The target is the molybdopterin biosynthesis protein MoeB from Alienimonas.

Target sequence: MTPALVLLALVPMPAPPAADTPTPRGHTTAEPAQIAVWVNAGTATLVDVRETDEWEDGHLRAATLVPLSELGAKTNDPAWVADLKRRVPTDRPVYTHCKSGGRCVMAAEPLRELGYDVRPMKEGYVDLLAAGYERDEN

Starting antibody Fv, with heavy (HC) and light (LC) chains each numbered sequentially: VH: QVQLVQSGAEVKKPGSSVKVSCKTSGGTFDDYDINWVRQAPGQGPEWMGRVIGDSGTTNYAQKFQGRITITADKSTSTAYMELSSLTSEDTAIYYCARAGLKSGDGSLDYWGQGTLVTVSS VL: QSVLTQPPSASGTPGQRVTISCSGSSSKVRLKFVNWYQHLPGTAPKLLMSSDFSRASGVPARFSGSKSGTSASLAISGLRSEDEADYYCASYEPRGFIDVFGGGTKLTVL

Predicted structure:
């Protein structure tokens, strides 16, 4: 029979490395364009940790909102945690972004304690737009 | 050149409020949270709360919930702490101190000079 | 009482090594991030050691930190008279973004 069937197994989905290589300040060294590839492939999740008013002023189409204030207040509420895990799967890396790269690092430990592999980005919302991430046009 | 400069000493009557200011310089205000820590005579320091410079959101110690309000004015790089319903047990030196958001460990790397608040009947 | 327990005092002679402990008040209190501060009366407190055991700028190498289980320690080797101060540990809990201080240790240098 034909060797053509073997070729269908040669293209695995692009995925983040199993281990992050962070800077001393805790930011991932992965490039924004590469992270976009993983998020679009569904092998990573992009999380915006800005507050709801910032999100409503404009947000990335690929991002899921998890406000830092909720991470500060609600991680002991099982219903909130269950909803978070429905929206942000635990089986893939989570790349966090904010306005300027500070809050996404602050968010990392609360999320890691919920079982997430968190990789904070140094690039903020404006930087990610400039890097070619799409704004949600809602 | 990082500096946190606090407002001057205050003498207050029981039942009143006090508002202490903390003007920061030598850094980018959005990169830090501003924390308030007090120390009463003969006591250890007591963390009261913080304001996140980037978003203006706050976290308060449970003991002060309902009596404390911490705010930030980005245009002047100044944080404020207001404590209401004062009693003599609130007599203390009040410090502001900053932590880098990117540090992730809450370390308070620079402190203000302190503001003595005396509550006396 | 404080969630963090420190001995209220410690003492030593010049050249000695002194260790100041910091522990949670129960086995359920974890010490996720512990920072150390030095406080000379009449001045502002200053950061001495951050949670990764890095010394703050200008802090001599004779100051070191360690952590084991629910306890943290600050060690001062080669004790000097200028080390006479109050020393505080603080524990930062990232769940809730809550900070707490120990009761402090007054170090006397003979």
């Amino acid at each position: 029979m034909t060797p053509a069937l073997v070729l269908l197994a040669l293209v695995p989905m692009p995925a983040p490395p199993a281990a992050d290589t962070p800077t001393p300040r805790g930011h991932t060294t992965a490039e924004p364009a590469q992270i976009a590839v993983w998020v679009n492939a569904g092998t990573a999740t992009l999380v915006d940790v800005r507050e709801t008013d910032e999100w409503e002023d404009g947000h990335l189409r690929a991002a899921t909102l998890v406000p830092l204030s909720e991470l500060g207040a609600k991680t002991n509420d099982p219903a909130w945690v269950a909803d978070l895990k429905r929206r942000v799967p635990t089986d893939r890396p989570v790349y966090t972004h904010c306005k300027s790269g500070g809050r996404c690092v602050m968010a990392a430990e609360p999320l890691r304690e919920l079982g997430y592999d968190v990789r904070p980005m140094k690039e903020g919302y404006v930087d990610l737009l400039a890097a070619g991430y799409e704004r949600d046009e809602n | 050149q990082v500096q946190l400069v606090q407002s001057g000493a205050e003498v207050k009557k029981p039942g009143s409020s006090v508002k202490v200011s903390c003007k920061t310089s030598g850094g980018t205000f959005d990169d830090y949270d501003i924390n308030w820590v007090r120390q009463a005579p003969g006591q250890g320091p007591e963390w009261m709360g913080r304001v996140i410079g980037d978003s203006g959101t706050t976290n308060y110690a449970q003991k002060f919930q309902g009596r404390i309000t911490i705010t930030a004015d980005k245009s002047t790089s100044t944080a404020y702490m207001e404590l209401s319903s004062l009693t003599s047990e609130d007599t203390a030196i009040y410090y502001c101190a900053r932590a880098g958001l990117k540090s992730g460990d809450g370390s308070l790397d620079y402190w203000g000079q302190g503001t003595l608040v005396t509550v006396s009947s | 009482q404080s969630v963090l327990t420190q001995p209220p005092s410690a003492s030593g002679t010049p050249g000695q090594r002194v260790t100041i402990s910091c522990s949670g008040s129960s086995s359920k209190v974890r010490l996720k991030f512990v920072n150390w501060y030095q406080h000379l009366p009449g001045t502002a407190p200053k950061l001495l050691m951050s949670s990764d055991f890095s010394r703050a700028s200008g802090v001599p190498a004779r100051f070191s930190g360690s952590k084991s289980g629910t306890s943290a320690s600050l060690a001062i080797s080669g004790l000097r008279s200028e080390d006479e101060a109050d020393y505080y540990c603080a524990s930062y809990e990232p769940r809730g973004f809550i900070d707490v201080f120990g009761g402090g240790t007054k170090l006397t240098v003979l």

Every structure described here, and every gain, loss or lack of effect, is a computed prediction rather than a measurement.

The first trial, LC F33I, is predicted to weaken binding sharply relative to the starting design, our initial template. In CDR-L1, F33 lies against target E109, and with isoleucine there the complex cannot be modelled reliably. A flat ring may cover the glutamate's aliphatic stem better than a branched side chain, though that hardly explains so large a drop.

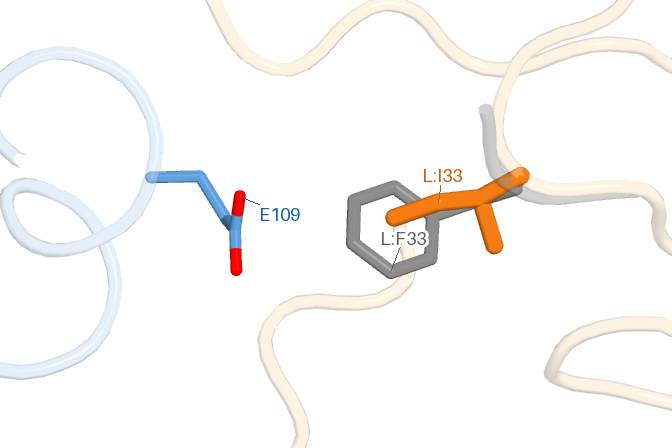
LC F33I near target E109, with the variant overlaid on the earlier pose, the old side chain in gray, the new one in orange and target residues in blue. Here and below, any dashes link polar atoms that lie close in one sampled model; only those that persist from model to model count as bonds in the text.

HC D30Y also ranks far lower. This CDR-H1 aspartate forms a salt bridge with target K99, which a neutral tyrosine cannot keep. The variant has no dependable pose, so we cannot tell whether the lost charge or the added bulk is responsible.

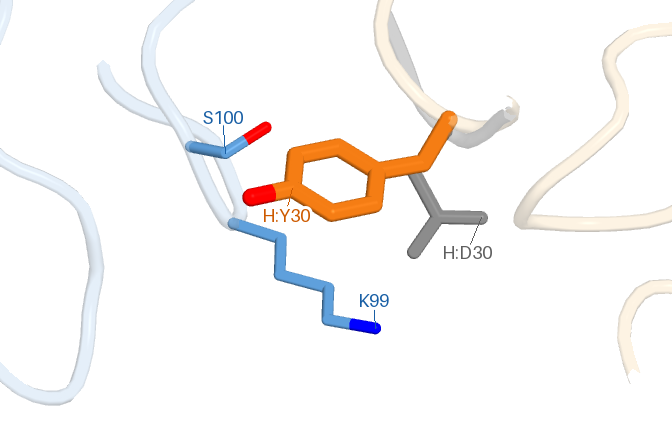
HC D30Y overlaid on the earlier pose, beside target K99 and S100.

Together, HC T57F, HC L101M and LC P94G are expected to reduce affinity. F57 rests on target S69, where threonine only grazed E51 and S69, and M101 adds target R103 to the leucine's contact with G102. However, G94 nearly gives up the proline's hold on target E109 and P110, and HC K102 loses target G102. Those losses may outweigh the gains, but no single mutation can be blamed.

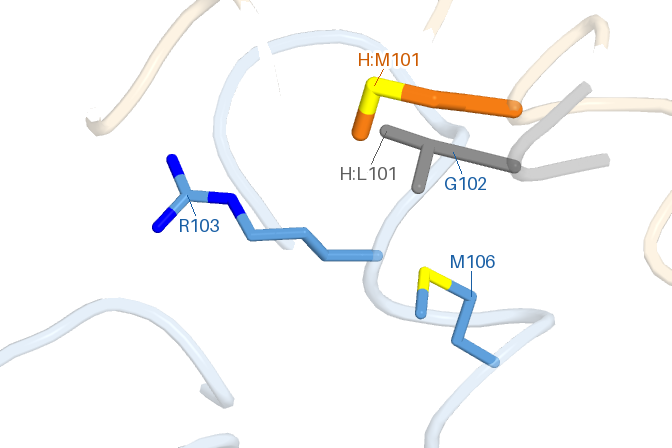
HC L101M with target G102, R103 and M106.

The next trial, HC I52L, ranks higher. In CDR-H2, isoleucine contacts target M106, while leucine reaches both M106 and R103, although HC D54 stops leaning on target K99. Moving the branch one carbon outward probably gives a better fit to this helix at the same size and hydrophobicity. This becomes the template.

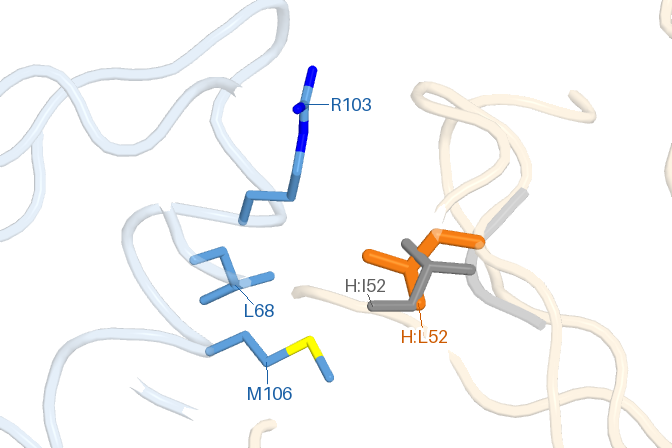
HC I52L among target L68, R103 and M106.

Combining HC K102T, LC Y92V and LC P94K is predicted to weaken binding greatly. In the template, K102 of CDR-H3 lies along the target loops at H27, G101 and G102, Y92 brushes target M106, and P94 sits on target E109 and P110. Both third CDRs change at once and the resulting pose is uncertain, so the damage cannot be apportioned.

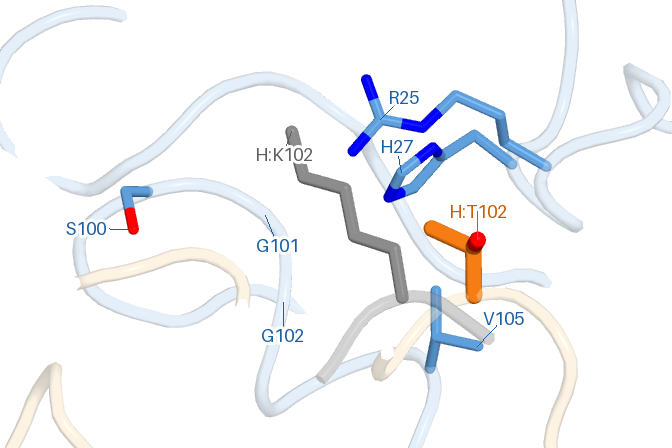
HC K102T with target R25, H27, S100, G101, G102 and V105.

With LC F97D, the design ranks far lower. This CDR-L3 phenylalanine nestles among target L68, L71, G72, M106 and P110, a largely nonpolar patch formed by helices. Aspartate would remove the ring and put a charge where it is costly to shed water, which plausibly explains why no convincing complex emerges.

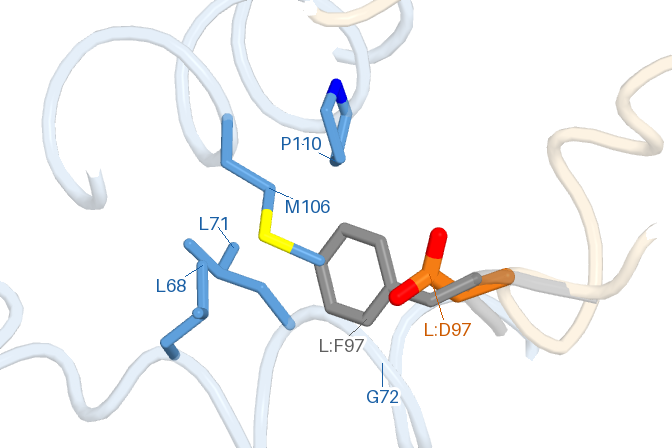
LC F97D overlaid on the earlier pose, facing target L68, L71, G72, M106 and P110.

HC T57W is expected to enhance affinity. Where the CDR-H2 threonine only skimmed target E51 and S69, tryptophan hydrogen-bonds to E51 and lies against E51, L68, R103 and M106. The indole seems well suited to this mixed surface, offering a broad face and a hydrogen-bond donor that the earlier phenylalanine lacked.

The neighbors adjust too. HC R50 meets target M106 and HC D54 gains a hydrogen bond to target S100, while the salt bridges from HC D30 to target K99 and from HC D54 to target R103 disappear. Neither bridge, then, looks indispensable. W57 joins L52 in the template.

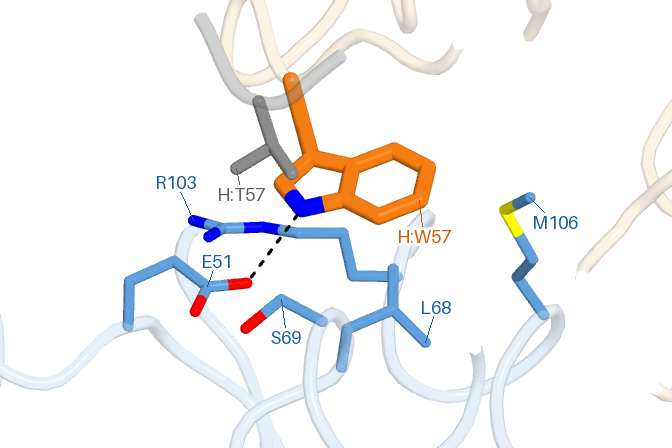
HC T57W with target E51, L68, S69, R103 and M106.

A large loss of affinity is predicted for HC W57S with LC R95L and LC F97L. Serine cannot span the tryptophan's site, and leucine offers the nonpolar patch less surface than F97 does. R95, by now, is only in glancing contact with target G72, T75 and E113. With no trustworthy pose to inspect, shrinking both aromatic anchors is a likely cause, but an unproven one.

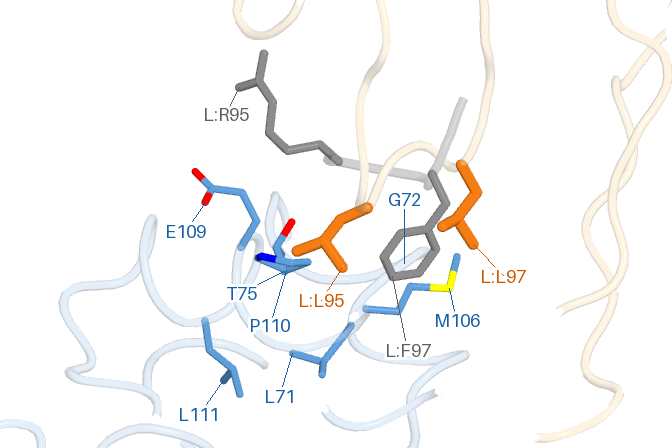
LC F97L and LC R95L overlaid on the earlier pose, near target L71, G72, T75, M106, E109 and P110.

The trial of HC D54Y, LC K32H and LC Y92M ranks far below the template. It replaces the aspartate bonded to target S100, the lysine paired with target E109 and E113, and the tyrosine at the edge of target M106. Histidine is shorter than lysine and mostly neutral, so poorer charge pairing may contribute, but the modelled placement is too doubtful to separate the effects.

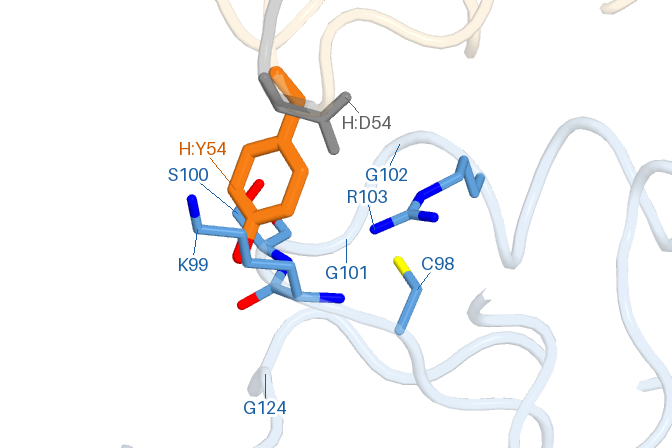
HC D54Y overlaid on the earlier pose, by target K99, S100, G101, G102 and R103.

HC L101Y, LC F33V and LC G96I together leave predicted affinity about unchanged. Y101 keeps the leucine's contact with target G102, V33 lets go of target E109, and I96 trades the glycine's backbone hydrogen bond with target G72 for a light touch. LC R95 gains a hydrogen bond to target T75 and settles against P110 and E113. Meanwhile the salt bridges from LC R30 to E113 and LC K32 to E109 go, as does the contact of HC R50 with M106.

Gains and losses may cancel, and the template stays. Evidently the ring at LC 33 can be spared in this setting, which cautions against a simple reading of F33I.

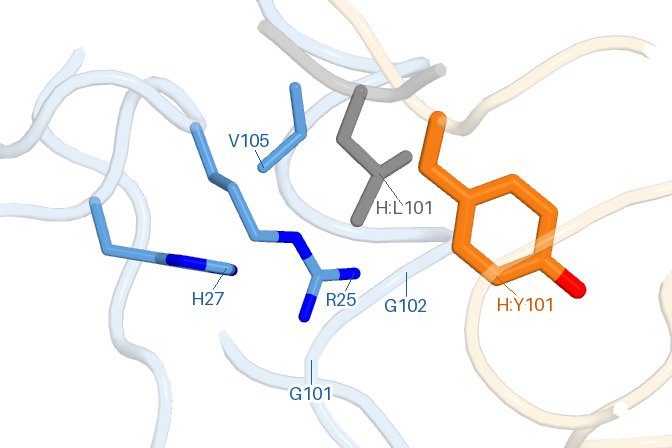
HC L101Y with target R25, H27, G101, G102 and V105.

On its own, LC K32N is expected to reduce affinity severely. The CDR-L1 lysine lies along target E109 and forms salt bridges with E109 and E113, whereas asparagine makes no lasting contact. LC R30 also loses E113, LC G96 its bond to G72, and HC R50 its contact with M106. This acidic helix face appears to want a long, positive side chain here.

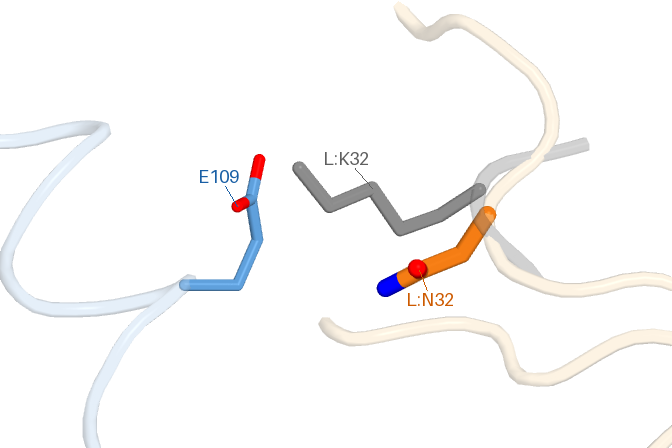
LC K32N near target E109, with the old binder overlaid on the new pose.

Reversing a charge with HC K102D ranks lower. In this template the lysine rests against target R25, while aspartate only grazes P24 and R25. An acid beside an arginine might look attractive, but no salt bridge appears, suggesting that the lysine's long aliphatic stem is what serves this loop.

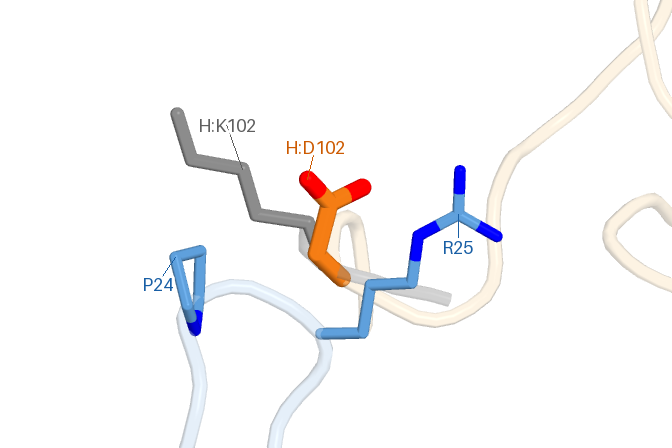
HC K102D beside target P24 and R25.

LC P94G, now tested alone, is predicted to weaken binding. Proline sits snugly on target E109 and P110, which glycine scarcely reaches. HC R50 loses M106, HC W57 its packing against E51, and LC R30 its bridge to E113. The proline probably supplies both a compact contact surface and stiffness for CDR-L3.

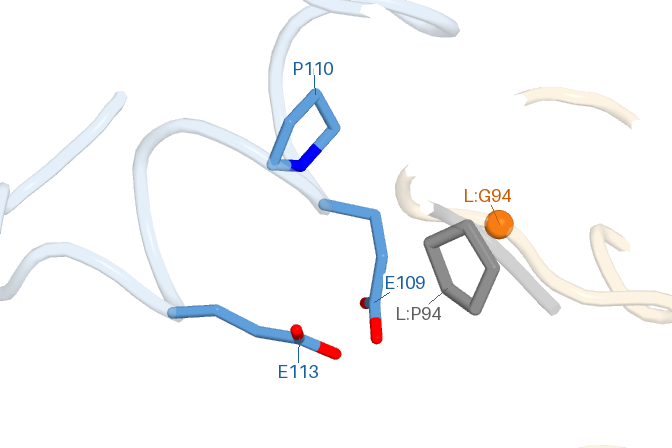
LC P94G with target E109, P110 and E113.

Affinity is also expected to fall with HC N59L. The CDR-H2 asparagine is at the margin of target M106, and leucine finds no stable contact, while HC R50 and HC W57 both lose that methionine. N59 may help position its neighbors, a role that extra hydrophobicity does not replace.

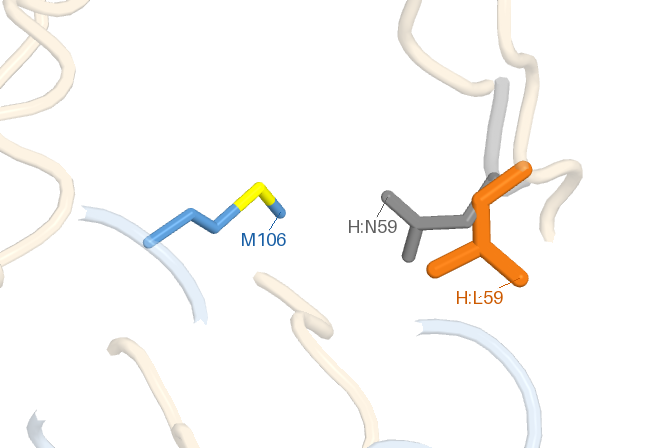
HC N59L near target M106.

The trial combining HC G104A, HC G106K and LC R95I ranks far higher. Neither CDR-H3 glycine had a persistent contact. Now A104 brushes target R25 and V105, and HC K106 lies against target M106. In CDR-L3, I95 fits against target E109, P110 and E113, where arginine had only a loose association with G72, T75 and E113.

HC R50 and HC L52 relinquish M106, and LC K32 loses its bridge to E113. New nonpolar contact, perhaps with a less flexible CDR-H3, seems to more than compensate, although the credit belongs to the set. All three mutations enter the template.

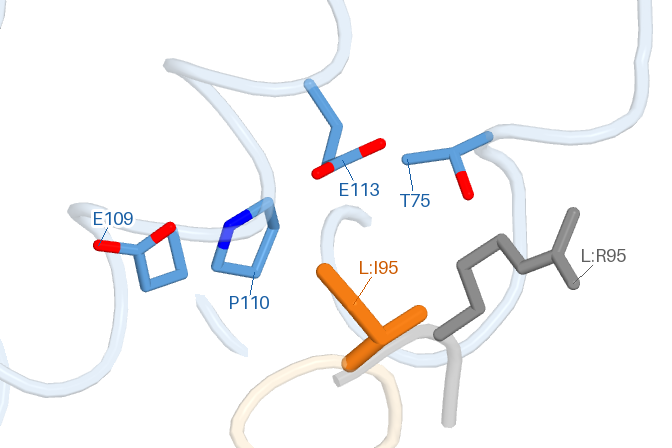
LC R95I with target T75, E109, P110 and E113.

LC P94H is predicted to weaken binding substantially. Proline now contacts only target E109, whereas histidine reaches E109, P110 and E113 and hydrogen-bonds to E113. But neighboring LC I95 loses those same residues. Histidine apparently displaces a better-fitting neighbor, and, like glycine, it gives up the proline's backbone constraint.

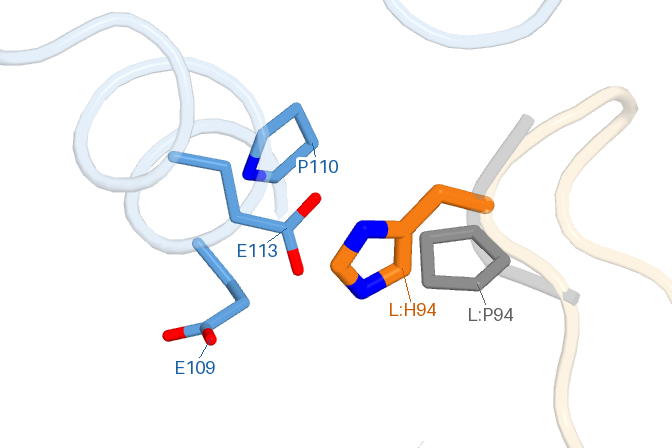
LC P94H with target E109, P110 and E113, with the old binder overlaid on the new pose.

The best design carries HC I52L, T57W, G104A and G106K with LC R95I. It ranks far above the start, and its interface is modelled with confidence.

Its sequence is: VH: QVQLVQSGAEVKKPGSSVKVSCKTSGGTFDDYDINWVRQAPGQGPEWMGRVLGDSGWTNYAQKFQGRITITADKSTSTAYMELSSLTSEDTAIYYCARAGLKSADKSLDYWGQGTLVTVSS VL: QSVLTQPPSASGTPGQRVTISCSGSSSKVRLKFVNWYQHLPGTAPKLLMSSDFSRASGVPARFSGSKSGTSASLAISGLRSEDEADYYCASYEPIGFIDVFGGGTKLTVL

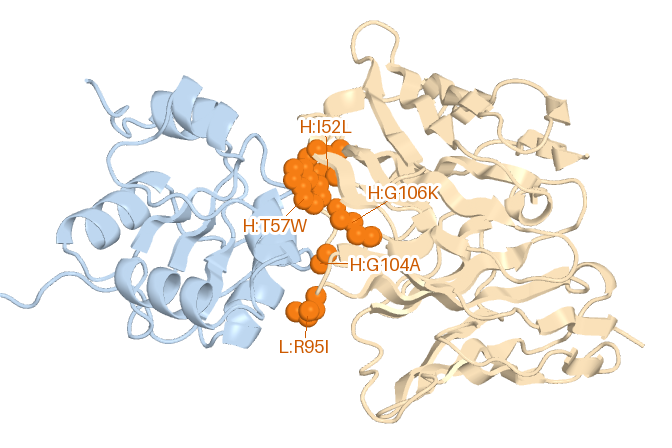
The whole final complex, with the target in pale blue, the binder in pale orange and side chains that differ from the start as orange spheres.

For this target, the predictions favor aromatic anchors on the surface around M106: phenylalanine at LC 97 for the L68, L71, G72 and P110 patch, and tryptophan at HC 57 to cover L68 and R103 while bonding to E51. Leucine suits HC 52, against R103. The helix bearing E109, P110 and E113 is best met by lysine at LC 32, proline at LC 94 and isoleucine at LC 95, the last supported only in combination with HC A104 and K106. On the target's loops, the favored design keeps HC D54 bonding to K99 and S100, HC L101 against G102, and the long HC K102 along R25, H27 and G101.

The predictions argue against an acid at LC 97 or HC 102, a short neutral residue at LC 32, and replacing LC P94. Taken singly, HC D30Y, HC N59L and LC F33I also fare poorly. Above all, they favor added contacts that leave the neighboring anchors seated.